Engineer: The target is a leucine-rich repeat protein from Leptospira.

Target sequence: MKIMNLQKIGTLIFLCFLSQLKAEEKGHYQNLTKALKNPTDVQTLDLSNNKLITLPKEIGQLKELEWLSLSKNQLKTLPKEIETLKKLEELFLDDIPVLKSQEKKIQKLLPKAQIDFIEIKK

Starting binder: NDEEVRGLSPELQELSRRLRRYVKVIIWRVRNQGDAGAIIDAIRHVLAMLEKYGATDAEKEIVLRAVRDAL

Co-folded model of the target and the binder:
Amino acid sequence: MKIMNLQKIGTLIFLCFLSQLKAEEKGHYQNLTKALKNPTDVQTLDLSNNKLITLPKEIGQLKELEWLSLSKNQLKTLPKEIETLKKLEELFLDDIPVLKSQEKKIQKLLPKAQIDFIEIKK
Amino acid sequence: NDEEVRGLSPELQELSRRLRRYVKVIIWRVRNQGDAGAIIDAIRHVLAMLEKYGATDAEKEIVLRAVRDAL
Repeated sequence: MKIMNLQKIGTLIFLCFLSQLKAEEKGHYQNLTKALKNPTDVQTLDLSNNKLITLPKEIGQLKELEWLSLSKNQLKTLPKEIETLKKLEELFLDDIPVLKSQEKKIQKLLPKAQIDFIEIKK
Repeated sequence: NDEEVRGLSPELQELSRRLRRYVKVIIWRVRNQGDAGAIIDAIRHVLAMLEKYGATDAEKEIVLRAVRDAL
């Protein structure tokens, strides 16, 4: 990606931020406790950079979940209940080296999901 | 632009859909939490995904325009 394309990406994100004055999206959650109060409403859950050491088994209650980010946390494992998320399309495990070393195991739990283990070098 | 995206491989069409969803979530996080660092992370993630799928510069521009237009 050349510098010109990076500028276009940054401009795109900034302009989209400005145009989304009421960027409320149904089914989008950033808090697990709130998500668990309405589990069938949850389609997108962003728990990135929350200093999580564990992900509770209740994650398996989110049967409609399609998109989950756990990036930049301190997880050492995933609960087996994650395999019950049959609608999960994307799982982000970026910047979690311990989980990247378990990539084959995790992919077997979620064989249809696109799972990312991107490590961003500083 | 949806018309330009339909000319891409099925893999790049799906990537376009996923990146549009990803960017919407990041925008929501920035607005709700004030986390400006998420913008830089989003740029790096989008670039990493485009590289992973082997998109040419022209294909990257098509995908990025489709993401912009969807928001």

Analyst: Every structure and outcome here is a computed prediction, not a laboratory measurement.

Engineer: What does Trp28→Leu do, in the binder's second helix?

Analyst: Predicted binding is stronger, and this variant becomes the parent, the design that further changes build on. Tryptophan lies against target His28, Tyr29 and Gln30 and hydrogen-bonds to the Ala23 backbone. Leucine meets target Glu25 and His28, with a backbone hydrogen bond to Gln30. The smaller side chain may fit this spot more easily.

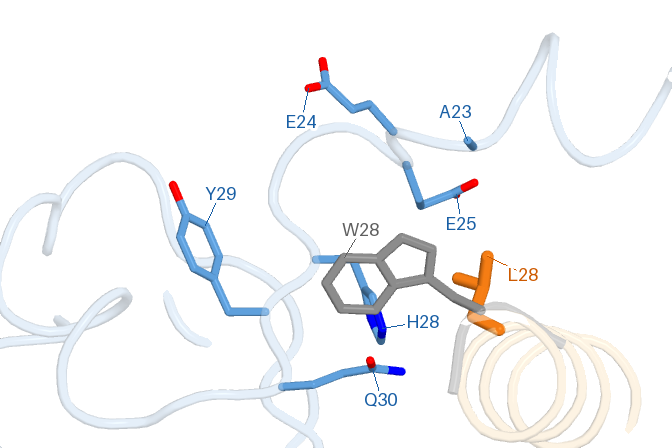
Trp28→Leu, with the old side chain gray, the new one orange, and target residues including Glu25, His28 and Gln30 blue. In every panel, a dashed line is a polar contact in that particular model; the text counts only contacts that most of the models share.

Engineer: What about Tyr22→Leu/Arg31→Glu, in the same helix?

Analyst: The modelled interface deteriorates, so the parent stays. Leucine keeps tyrosine's contact with target Phe92. Where arginine only grazes the target, glutamate rests against Lys22 and bonds to the Ala23 backbone, and the binder repositions. These contacts don't explain the decline.

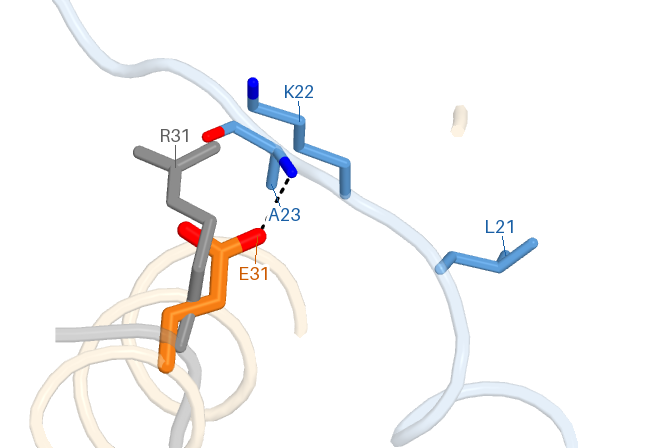
Arg31→Glu near target Leu21, Lys22 and Ala23, with the old binder overlaid on the new pose.

Engineer: And Tyr22→Arg/Arg31→Asn?

Analyst: Predicted binding is weaker. Binder Arg22 still touches target Phe92 and adds a salt bridge to Asp94, while Asn31 bonds to the target's Gln20 backbone. However, the binder moves and its His45 trades target Phe92 and Asp116 for Asp94 and Ile120, which may offset those gains.

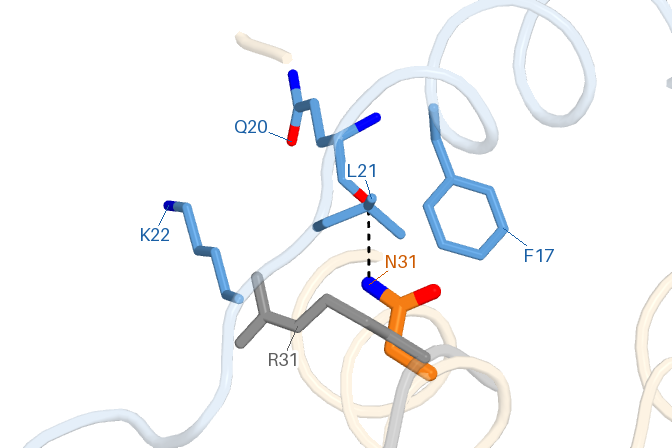
Arg31→Asn near target Gln20 and Leu21, with the old binder overlaid on the new pose.

Engineer: How does Leu28→Tyr/Asn32→Asp fare, also in the second helix?

Analyst: It is predicted to be damaging. Tyrosine keeps target Glu25 and His28 as neighbours but loses the backbone hydrogen bond to Gln30. Aspartate retains asparagine's hydrogen bond to that glutamine without its packing. Either change could loosen the hold there.

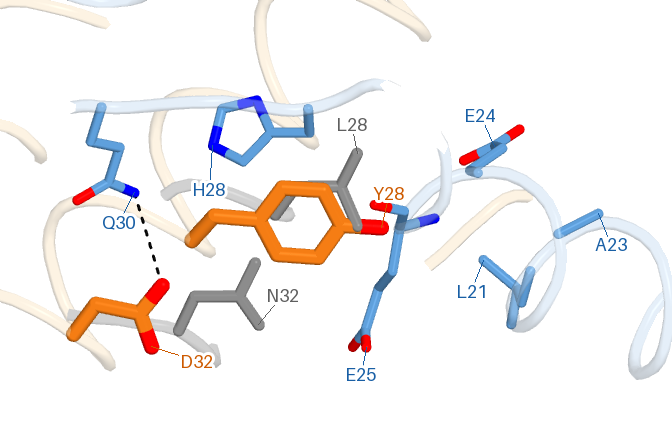
Leu28→Tyr/Asn32→Asp with target Glu25, His28 and Gln30.

Engineer: What happens with nearby Arg29→Phe alone?

Analyst: Predicted binding is far weaker, and the binder can no longer be placed reliably. Arginine forms a salt bridge with target Asp46 and a hydrogen bond with Ser48. A phenyl ring can supply neither, which probably accounts for the loss.

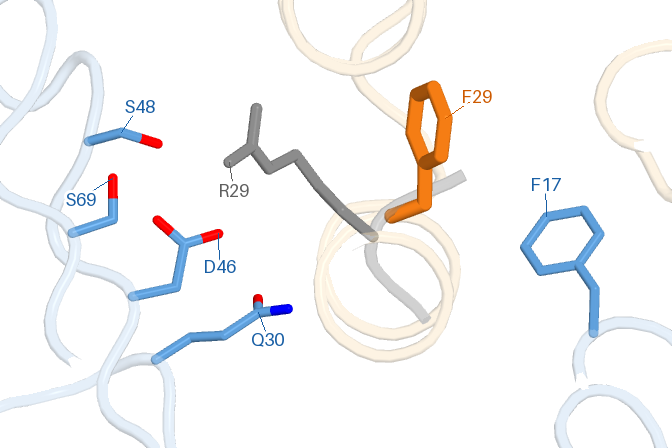
Arg29→Phe with target Gln30, Asp46 and Ser48.

Engineer: And Tyr22→Ile by itself?

Analyst: The modelled interface deteriorates sharply. Both residues touch target Phe92, so that contact alone doesn't explain it, though binder His45 also loses its packing against target Asp116. A flat aromatic ring may suit this surface better than a branched chain.

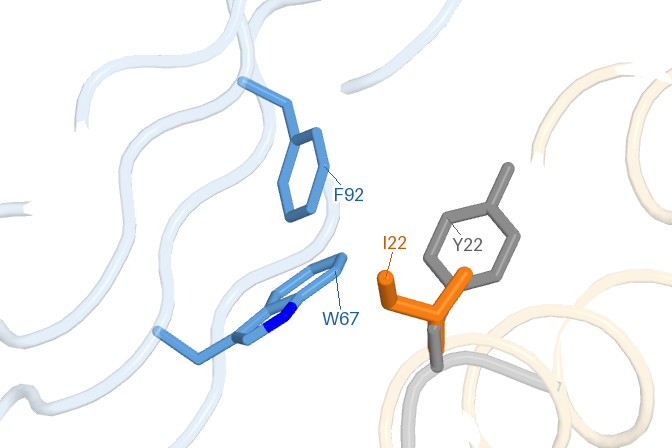
Tyr22→Ile near target Trp67 and Phe92, with the old binder overlaid on the new pose.

Engineer: What comes of Lys24→Asn/Ala48→Trp, spanning the second and third helices?

Analyst: The pair is predicted to be tolerated, with no advantage, so it isn't kept. Lysine has no stable partner, whereas asparagine reaches target Ala23 and Glu24. Tryptophan meets target Ile118 just as alanine does. The binder settles differently, and its Gln33 loses a hydrogen bond to target Gln30, so gains and losses may cancel.

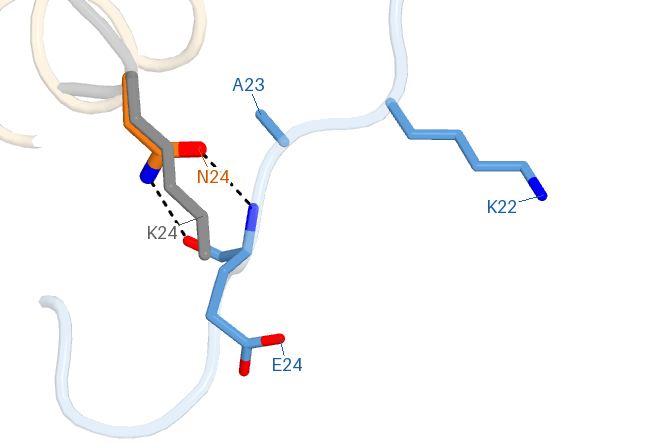
Lys24→Asn near target Ala23 and Glu24, with the old binder overlaid on the new pose.

Engineer: How about Asp41→Val/Lys52→Ser, in the third helix?

Analyst: Predicted binding is weaker. Valine gives up aspartate's salt bridge to target Lys72 and touches Ile120 instead. Serine loses only a glancing contact with target Gln114. The missing charge pair seems the likelier cause, though this round doesn't isolate it.

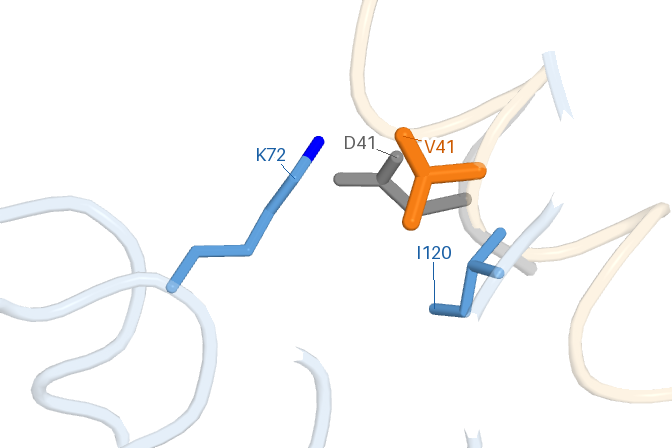
Asp41→Val near target Lys72 and Ile120, with the old binder overlaid on the new pose.

Engineer: And Ile27→Ala/Glu61→Asp, in the second and fourth helices?

Analyst: The modelled interface improves, and both changes join the parent. Neither old residue has a steady partner; alanine just brushes target Phe17, and aspartate makes no lasting contact. Binder Arg29 gains a hydrogen bond to the target's Ser48 backbone, so the benefit may be indirect.

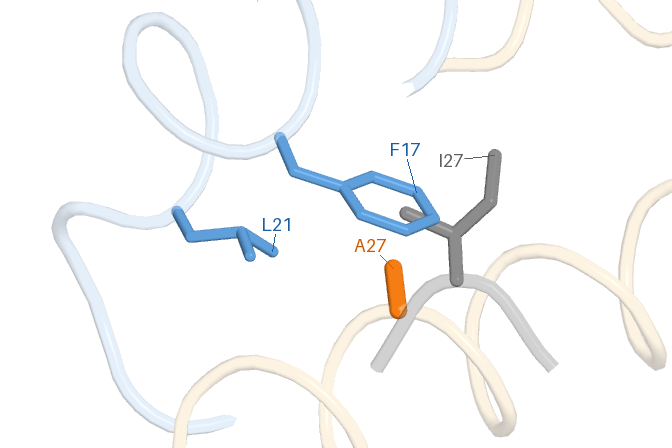
Ile27→Ala with target Phe17 and Leu21.

Engineer: What does Gln33→Tyr/Arg44→Met do, in the second and third helices?

Analyst: It is predicted to be damaging. Tyrosine stays against target Gln30 but lacks glutamine's hydrogen bond. Methionine preserves the contact with target Ile120 while removing a positive charge. Either difference could matter.

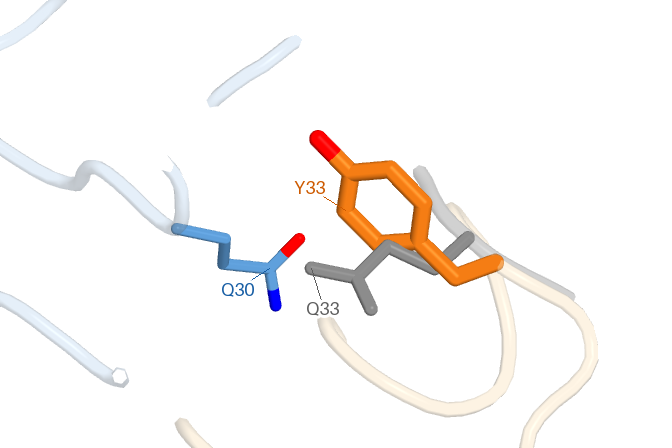
Gln33→Tyr beside target Gln30.

Engineer: And Val25→Trp/Tyr53→Ser, in those same helices?

Analyst: Predicted binding is much weaker. Valine sits against target Trp67, and tryptophan extends to His28 and Thr44 as well. Serine loses tyrosine's faint contact with target Gln114. The contacts offer no clear cause, although tryptophan may be too bulky here.

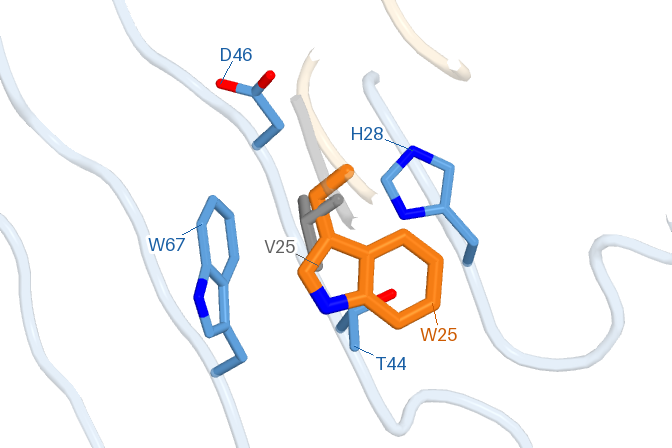
Val25→Trp with target His28, Thr44 and Trp67.

Engineer: What about Ile26→Arg/Gln33→Thr, both in the second helix?

Analyst: Predicted binding is far stronger, making this the parent. Isoleucine has no consistent partner, but arginine forms a salt bridge with target Asp46 and a hydrogen bond with Ser48, joining binder Arg29 at that polar patch. Threonine touches target Gln30 without glutamine's hydrogen bond. The binder also shifts, and its Arg18 bonds to target Gln114. The new charge pairing plausibly drives the gain, though threonine may contribute.

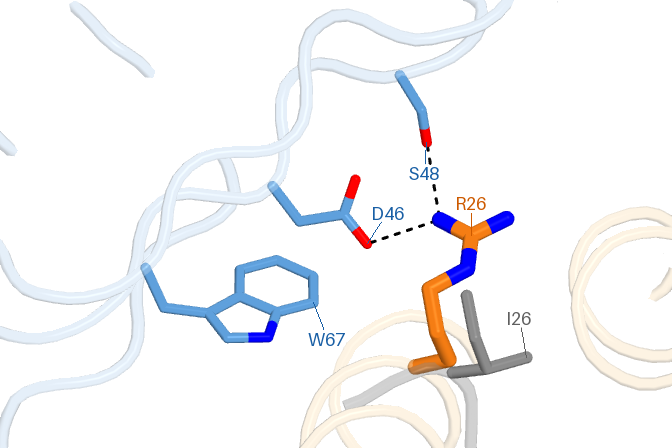
Ile26→Arg with target Asp46, Ser48 and Trp67.

Engineer: How does Ala27→Ile/Ile43→Glu fare, in the second and third helices?

Analyst: Predicted binding is essentially unchanged, and the parent stays. Binder position 27 exchanges target Phe14 and Phe17 for Cys16. Position 43 moves from target Gly10, Thr11 and Phe14 to Lys8, Ile9 and Leu12. This target helix seems able to meet the binder in different ways.

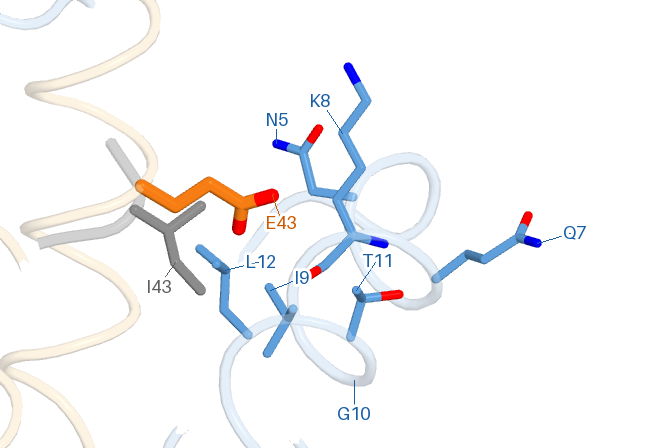
Ile43→Glu with target Lys8, Ile9 and Leu12.

Engineer: And Tyr22→Val/Arg29→His?

Analyst: The modelled interface deteriorates greatly, with the binder displaced. Valine keeps target Phe92 but loses Trp67. Histidine hydrogen-bonds to target Asp46, yet lacks arginine's salt bridge and its bonds to Ser48. Both binder positions are sensitive to single changes in earlier rounds, so both may contribute.

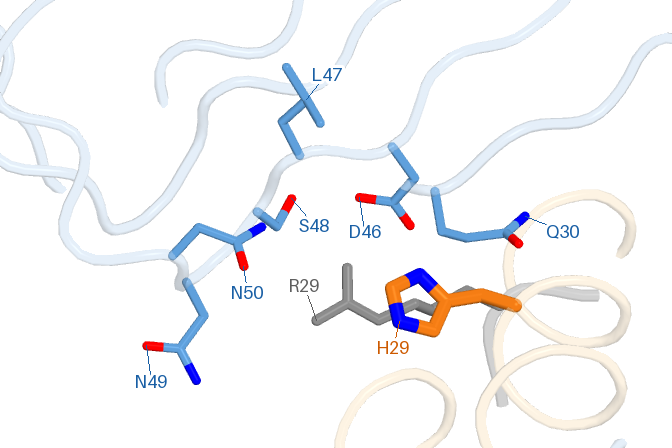
Arg29→His with target Gln30, Asp46 and Ser48.

Engineer: What follows from Arg18→Tyr/Asp41→Trp, in the second and third helices?

Analyst: It is predicted to be severely damaging, and no dependable arrangement emerges. In the parent, Arg18 contacts target Glu90 and Gln114, while binder Asp41 pairs with target Lys72. Large neutral rings probably suit these polar sites poorly, but their effects can't be separated.

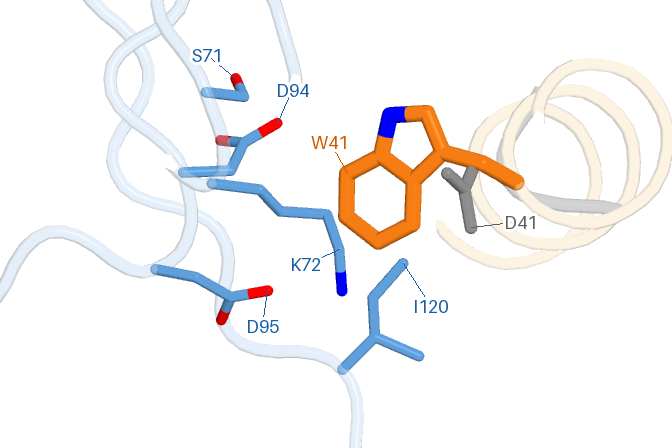
Asp41→Trp with target Lys72, Asp94 and Ile120.

Engineer: And Arg29→Lys/Asp41→Arg?

Analyst: Predicted binding is far weaker, again with the binder's placement uncertain. Lysine keeps the charge but lacks arginine's branched head, which may be needed to engage target Asp46 and Ser48 together. Binder Arg41 could meanwhile repel target Lys72, so lysine can't take the blame alone.

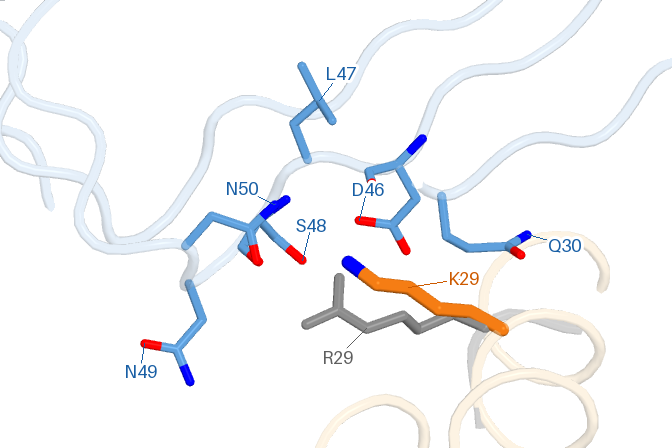
Arg29→Lys near target Asp46 and Ser48, with the variant overlaid on the parent's pose.

Engineer: What does Val25→Pro/Ile43→Gln do?

Analyst: The modelled interface deteriorates. Proline retains valine's contacts with target Thr44 and Trp67, but it lacks a backbone amide hydrogen and may strain the binder's second helix. Glutamine only skims the target helix where isoleucine nestles against Gly10, Thr11 and Phe14.

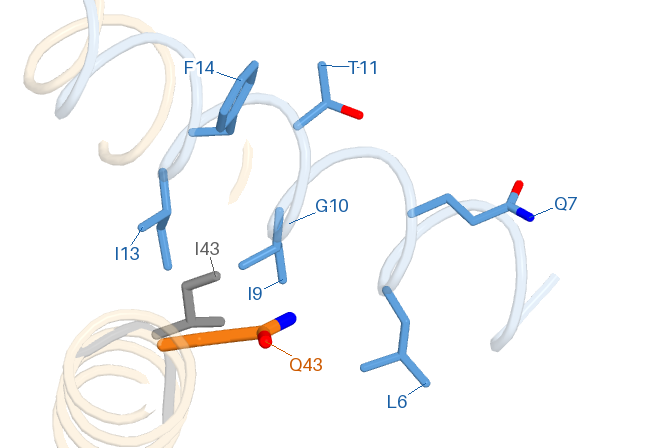
Ile43→Gln with target Gly10, Thr11 and Phe14.

Engineer: How about Arg26→Ile/Arg44→Leu?

Analyst: Predicted binding is much weaker. Isoleucine forfeits the bonds to target Asp46 and Ser48, while leucine keeps the contact with Ile120. The binder moves, and its Arg29 and Thr33 stop packing against target Gln30. Losing Arg26 is probably a major part of the cost.

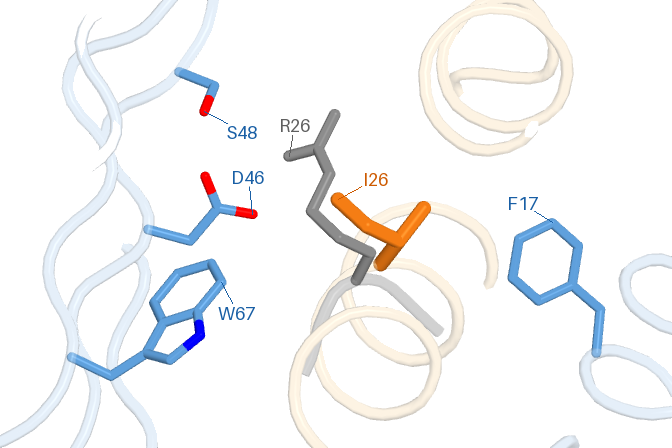
Arg26→Ile with target Asp46, Ser48 and Trp67.

Engineer: And Arg26→Ile/Ile43→Glu?

Analyst: This pair is predicted to be damaging. Binder position 26 again loses target Asp46 and Ser48, now just grazing Ile13 in an altered pose. Glutamate lies against target Ile9 and Gly10, giving up Thr11 and Phe14. Since Ile43→Glu is tolerated in another pairing, the missing arginine is the likelier cause.

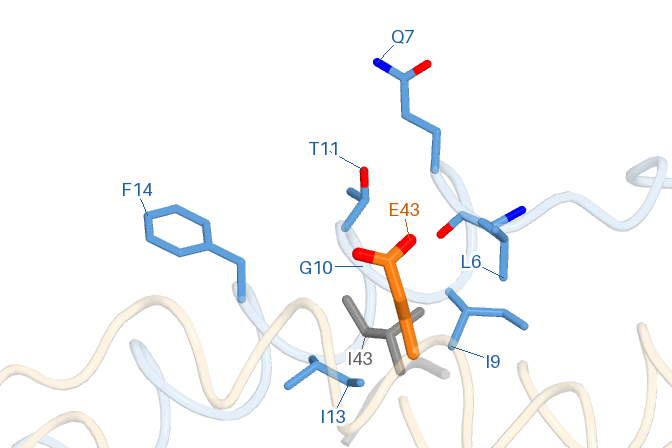
Ile43→Glu with target Ile9, Gly10 and Phe14.

Engineer: Which design comes out best overall?

Analyst: The parent carrying Ile26→Arg/Ile27→Ala/Trp28→Leu/Gln33→Thr/Glu61→Asp. Its interface is confidently modelled, and its predicted binding is far stronger than the starting binder's.

Its sequence: NDEEVRGLSPELQELSRRLRRYVKVRALRVRNTGDAGAIIDAIRHVLAMLEKYGATDAEKDIVLRAVRDAL

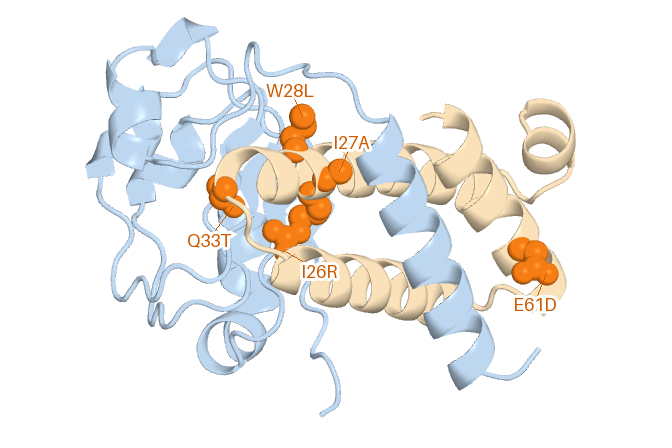
The whole final complex, with the target pale blue, the binder pale orange, and side chains that differ from the start as orange spheres.

Engineer: What does this target want from a binder?

Analyst: The predictions favor arginines at binder positions 26 and 29, both engaging target Asp46 and Ser48. Along the same helix they favor aromatic Tyr22 against target Trp67 and Phe92, and leucine over tryptophan at binder position 28. With less certainty, because the evidence comes from paired changes, they favor compact Val25 against target Thr44 and Trp67, Arg18 beside target Glu90 and Gln114, and acidic Asp41 opposite target Lys72.

They argue against replacing either arginine at the Asp46 patch, removing the ring at binder position 22 or the negative charge at 41, and putting tryptophan or proline at 25. Binder positions 24, 27, 43 and 48 appear more forgiving in some combinations, but extra contacts alone don't ensure stronger predicted binding.